Side-chain edits in a minibinder for a Nif11 domain-containing protein

The binder covered a mostly helical surface of a Nif11 domain-containing protein from Methylococcaceae, where isoleucine and leucine side chains lay beside charged ones. The 94-residue minibinder faced this surface with its third and fourth helices. All structures and rankings were computed from a modeled interface, so they are predictions rather than measurements.

Target sequence: MISSFREALEQARAALPDSSFAKQEGIDPELIHRINAALGSTDTNDAQLKQLLIESRIALPTAWQNHGGCSEELLDTIDRAILK

Starting binder, the first running best: SYAERVRALRRAHQRGDDKKDILAEFRRLVGDLERALGKLTVDELRDGFEVVRDAMNVLRAFLRANPDDQTGYDIFLALLEIRSAIKDQLEAAQ

Backbone model:
Amino acid sequence: MISSFREALEQARAALPDSSFAKQEGIDPELIHRINAALGSTDTNDAQLKQLLIESRIALPTAWQNHGGCSEELLDTIDRAILK
Amino acid sequence: SYAERVRALRRAHQRGDDKKDILAEFRRLVGDLERALGKLTVDELRDGFEVVRDAMNVLRAFLRANPDDQTGYDIFLALLEIRSAIKDQLEAAQ
Repeated sequence: MISSFREALEQARAALPDSSFAKQEGIDPELIHRINAALGSTDTNDAQLKQLLIESRIALPTAWQNHGGCSEELLDTIDRAILK
Repeated sequence: SYAERVRALRRAHQRGDDKKDILAEFRRLVGDLERALGKLTVDELRDGFEVVRDAMNVLRAFLRANPDDQTGYDIFLALLEIRSAIKDQLEAAQ
């Protein structure tokens, strides 16, 4: 069973850099570690997933400002999941 | 104007003004925008969408500098709700 927060966080994670490159993209590598840990665990509750999704929503435009690839579709998907 | 208020918030954050004062003005902005919804023309909705985007960008910068500020996250969620409401109203007007 996959929550809507988990599904959206997986999409956000795919658009974020790996932790080894996160700092040069202006993103806290610890955020990336926390997302990976949460996605790799069945025990992470919806509140924790939602918080990570919000933090990803805040970080994603920064990751894309250097690469020009911010997807409005992805941001809309994340926003709809957060607001549920 | 709302745009001037957002520019003032950006400058206040850049200057390092008191965080409590910055968050209080964000709360007032959100409250004013919430009360304005449902009373806006299509042109005002388009302008409001830009204002909310700019406000969210200033607040993102604030939250990167203040990552544990729960009030900041609450305000961010309120801005997301307003942005979503504006999008819905613009789509309904088409």

Residues belong to the binder unless marked as the target's.

(1) The first design combined R64→I and L77→R. In helix 3, R64 had hydrogen-bonded to the backbone of target G26, and in helix 4, L77 had rested against target I54. The design ranked worse and was dropped. It gave no reliable bound structure. A charge beside nonpolar target I54 may have hurt, but the edits were not separated.

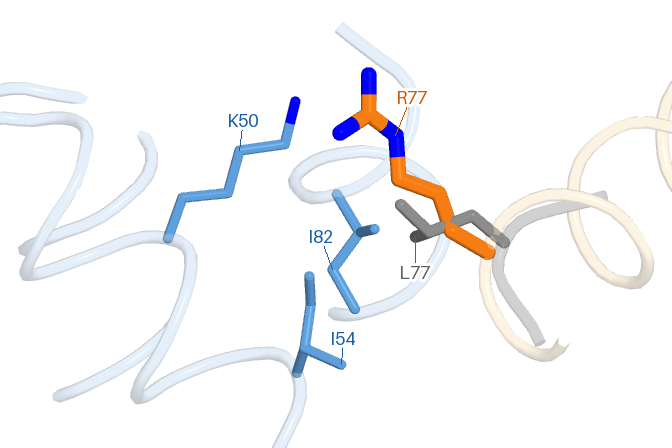
L77→R near target K50, I54 and I82, with the old side chain gray, the new one orange and target residues blue. These views use one predicted model apiece and draw its polar contacts as dashes; some don't hold up in repeat predictions, and the text doesn't count them.

(2) R64→M alone replaced the arginine bonded to the target's loop at G26. This ranked better and became the running best. M64 lay against target I58, A59 and T62, and L63 also reached target I58, although K87 lost its salt bridge to target D76. The flexible methionine probably gained more in nonpolar packing than the polar contacts had provided.

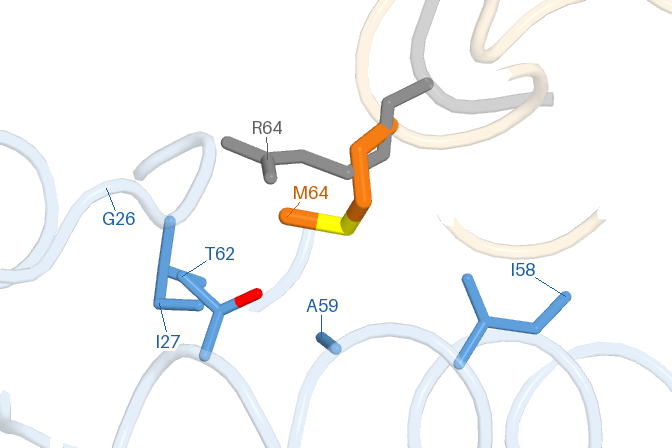
R64→M with target G26, I27, I58, A59 and T62.

(3) Y2→L changed a helix 1 residue with no lasting target contact. The ranking was essentially unchanged, and Y2 stayed. Leucine made no steady contact either, so the position probably mattered little. Elsewhere, M64 lost touch with target A59.

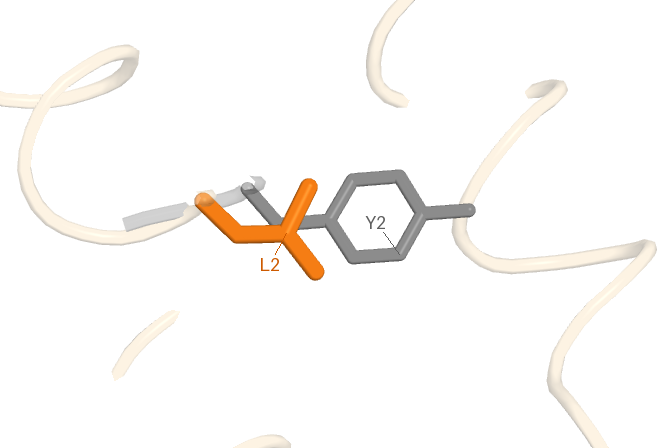
Y2→L, with no target residue near enough to draw.

(4) Y73→H altered a helix 4 tyrosine that lay against target E55 and I58. The edit was computed to be unfavorable and was not kept. Histidine only grazed target I54 and I58. The lost packing apparently outweighed a restored salt bridge between K87 and target D76.

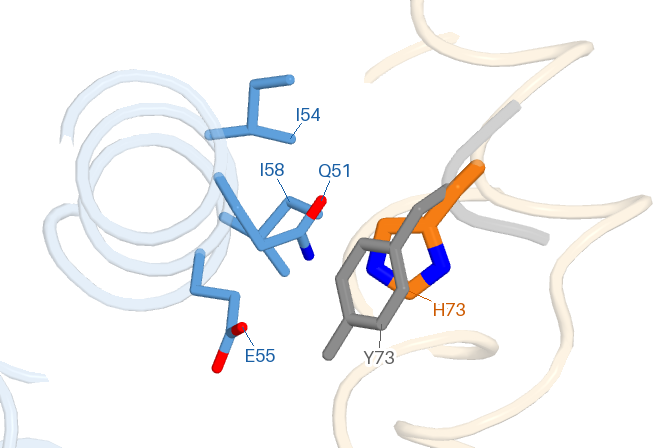
Y73→H with target Q51, I54, E55 and I58.

(5) R60→K and R83→K came together. In helix 3, R60 had packed against target I58 and P61 and hydrogen-bonded to the target's I58 backbone and T62. In helix 4, R83 had formed a salt bridge with target D79, near target R57. The design ranked far worse and was discarded. No dependable complex emerged. Lysine kept both charges, suggesting that shape or hydrogen-bond geometry mattered in at least one position.

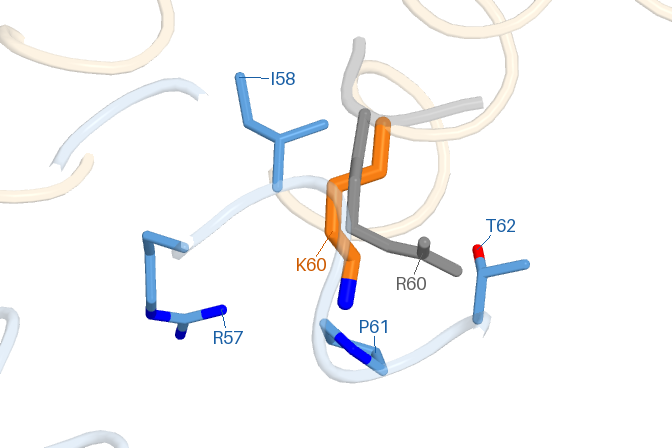
R60→K with target R57, I58, P61 and T62.

(6) L63→F and E81→Q changed residues touching target I58 and L83, respectively. The pair ranked worse, leaving the running best in place. Both kept their partners, and R83 and K87 gained salt bridges, but M64 left target I58 and A59, and R60 lost its bond to target T62. The larger phenylalanine may have crowded its helix 3 neighbors.

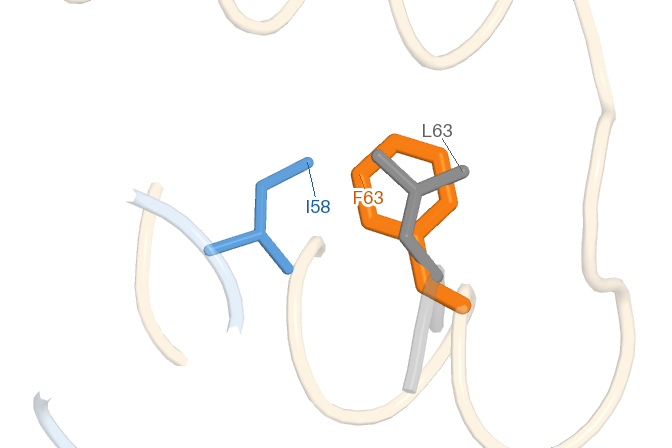
L63→F beside target I58.

(7) L63→W enlarged the leucine on target I58, while L80→A shortened a helix 4 leucine on target D79, I82 and L83. The combination was computed to be strongly unfavorable and was dropped. The binder could not be placed with confidence. Excess bulk at 63, a cavity at 80, or both could have been responsible.

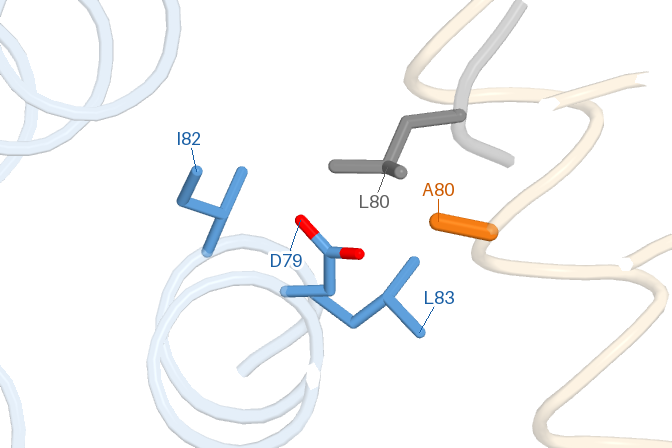
L80→A with target D79, I82 and L83.

(8) Y73→R replaced the ring on target E55 and I58, and S84→V replaced a helix 4 serine that just brushed target L83. The design ranked better, and both edits were carried forward. R73 scarcely reached target Q51, whereas V84 packed against target D79, R80 and L83. R83 and K87 gained salt bridges to target E72 and D76, respectively, while M64 left target A59 and T62. New packing and charge pairing plausibly offset the lost ring, though neither edit was tested alone.

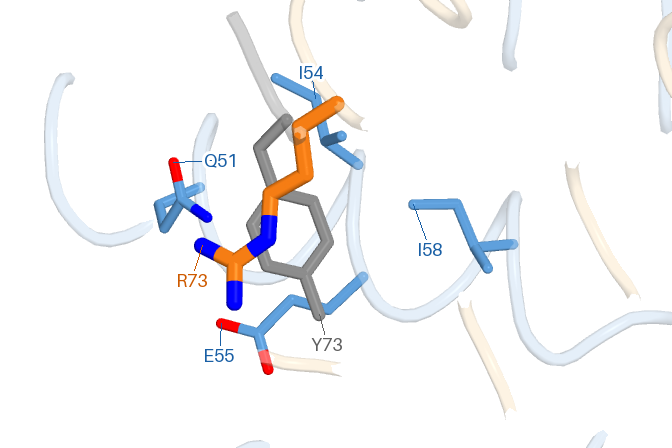
Y73→R with target Q51, I54, E55 and I58.

(9) N57→H, at a helix 3 position without a steady partner, accompanied L77→K, at the leucine on target I54. This ranked far worse, and neither edit was kept. H57 found no partner, and K77 left target I54 to skim target L83. M64 also lost target I58, and K87 its salt bridge. As in design 1, a charge at 77 probably suited the nonpolar patch poorly.

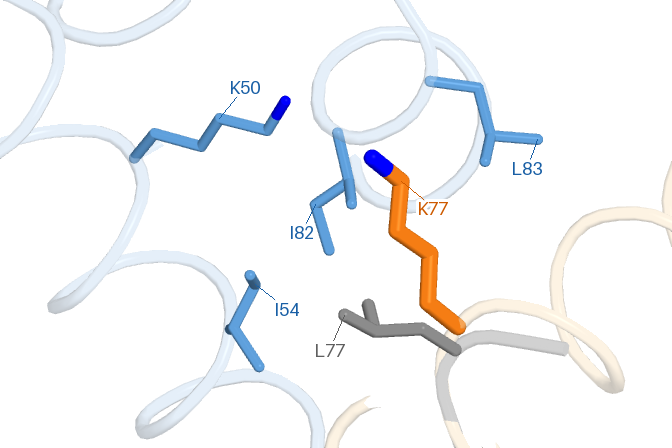
L77→K with target K50, I54, I82 and L83.

(10) F76→V shrank a helix 4 residue spanning target R57 and I58. It was computed to be unfavorable, so F76 remained. Valine reached only target I58, which lost its backbone bond to R60 and its contact with M64. Although L80 picked up target R57, valine was probably too short to stand in for the ring.

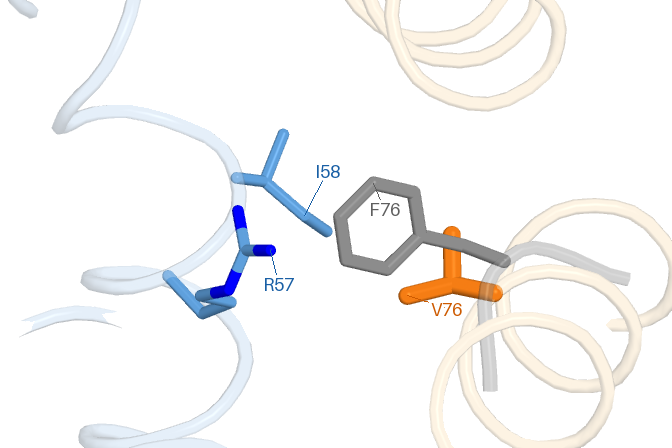
F76→V with target R57 and I58.

(11) R53→H changed a helix 3 arginine paired with target E72, and R60→W changed the one on target I58 and P61. The design ranked far worse and was set aside. H53 was left with only a glancing contact, while W60 kept the old contacts and added target T62 and Q65. The lost salt bridge or the bulk of tryptophan may have outweighed these additions.

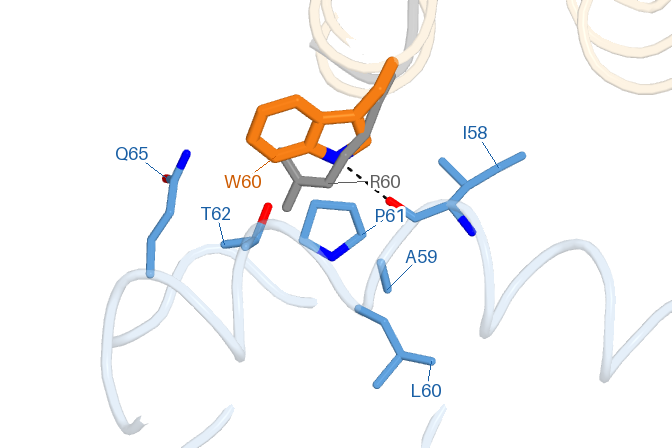
R60→W with target I58, P61, T62 and Q65.

(12) R60→S shortened the arginine on target I58 and P61, and L80→I reshaped the leucine on target D79, I82 and L83. Together they ranked far better, giving a new running best. S60 touched target P61 and hydrogen-bonded to the target's I58 and T62 backbones and T62 side chain. I80 retained target D79 and L83, M64 regained target A59 and T62, and F49 met target E72. A small polar residue may have let helix 3 settle closer, although the edits' shares were unresolved.

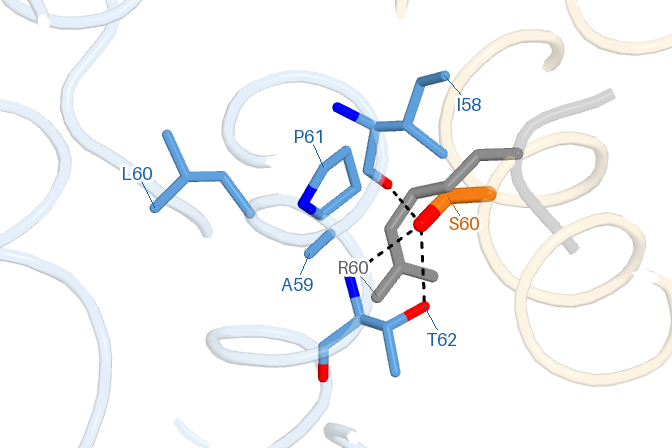
R60→S with target residues I58 through T62.

(13) E81→N and E91→D shortened two helix 4 glutamates, the first lying on target L83 and the second hardly reaching target R80. The pair was computed to be roughly neutral and was not adopted. N81 still touched target L83, and D91 had no steady partner, suggesting that neither glutamate was essential.

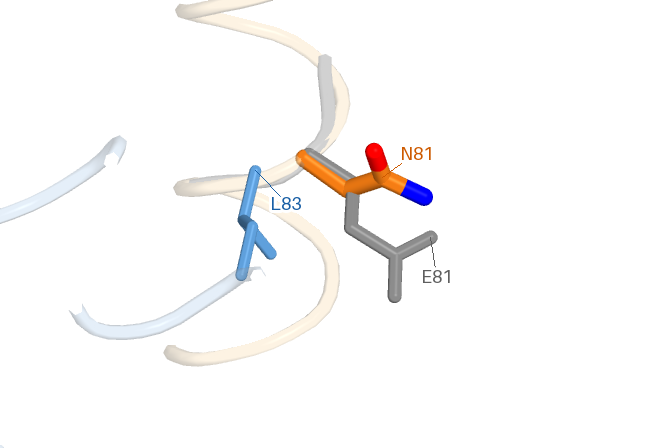
E81→N beside target L83.

(14) R83→K replaced an arginine that paired with target D79, touched target L75 and bonded to the backbone of target E72. The ranking held level, and R83 stayed. Lysine formed salt bridges with target E72 and D79, perhaps compensating for the hydrogen bonds that S60 lost. This tolerance pointed to R60→K as the likelier problem in design 5, though the background differed.

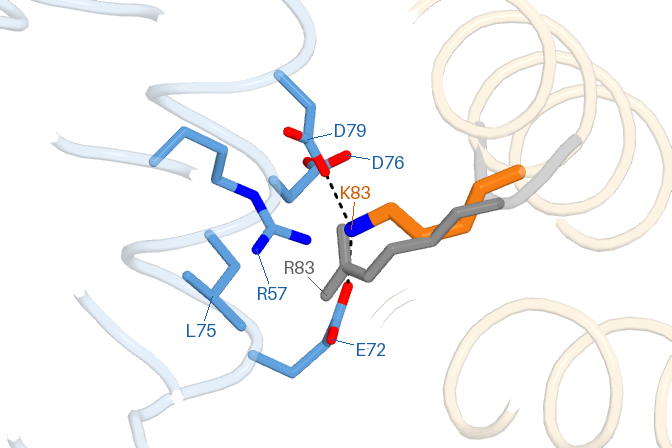
R83→K with target R57, E72, L75, D76 and D79.

(15) I80→T put a hydroxyl where isoleucine had met target D79 and L83. The design ranked about the same, and I80 was retained. Threonine preserved both contacts, probably because it shares isoleucine's branching near the backbone.

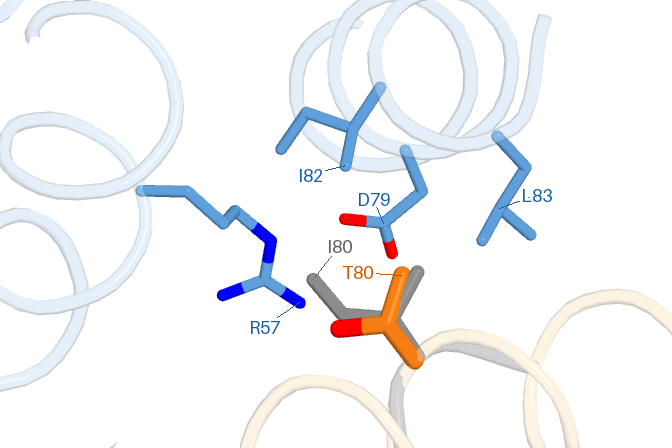
I80→T with target R57, D79, I82 and L83.

(16) F49→H exchanged the helix 3 ring resting on target E72. There was little change in rank, so the running best stood. Histidine made only slight contact, and K87 slipped off target D76, implying that this packing contributed little.

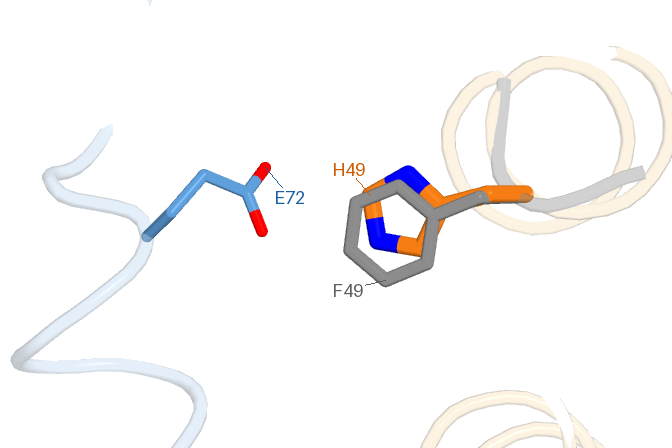
F49→H beside target E72.

(17) A61→N altered a helix 3 alanine that grazed target T62, and I80→R altered the isoleucine on target D79 and L83. The edits were computed to be strongly unfavorable and were rejected. No trustworthy binding arrangement resulted. A long, charged side chain may not have fitted at 80, but A61→N could also have contributed.

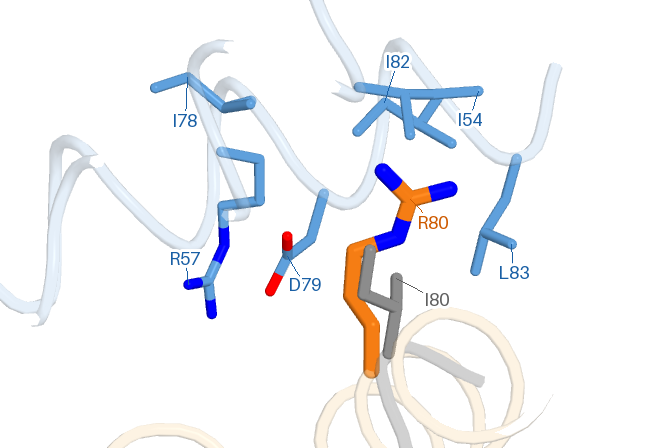
I80→R laid onto the earlier design's pose, with target I54, R57, I78, D79, I82 and L83.

Design 12 was the best overall. It carried R60→S, R64→M, Y73→R, L80→I and S84→V, ranked far better than the start, and had a confidently predicted interface.

Final sequence: SYAERVRALRRAHQRGDDKKDILAEFRRLVGDLERALGKLTVDELRDGFEVVRDAMNVLSAFLMANPDDQTGRDIFLALIEIRVAIKDQLEAAQ

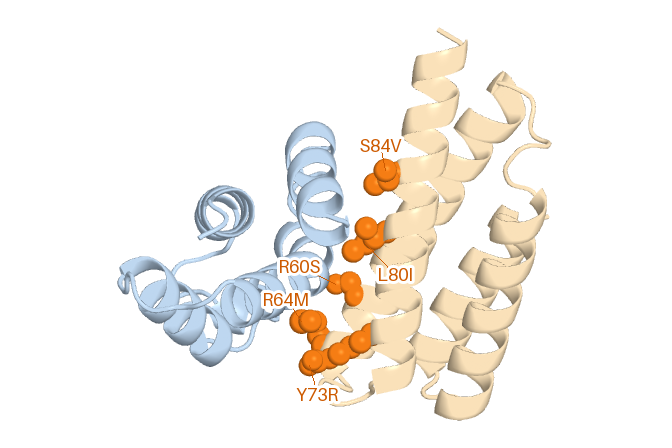
The final complex, with the target pale blue, the binder pale orange and side chains that differ from the start as orange spheres.

The predictions favored nonpolar cover over target I54 and I58, supplied by leucines at binder positions 63 and 77, methionine at 64 and phenylalanine at 76. Beside target P61 and T62, they favored a small hydrogen-bonding serine at 60. Against target D79 and L83, they favored compact branched residues, isoleucine or threonine at 80 and valine at 84. The gains involving 60, 80 and 84 all came from paired edits.

Around this core, arginine or lysine at 83 complemented target D79, and D88 paired with target R80, while positions 2, 49, 81 and 91 tolerated some change. The predictions argued against valine at 76 and histidine at 73. With less certainty, because the edits were paired, they also disfavored positive charge at 77, aromatic bulk at 63, lysine or tryptophan at 60, alanine or arginine at 80, and loss of the salt bridge between R53 and target E72.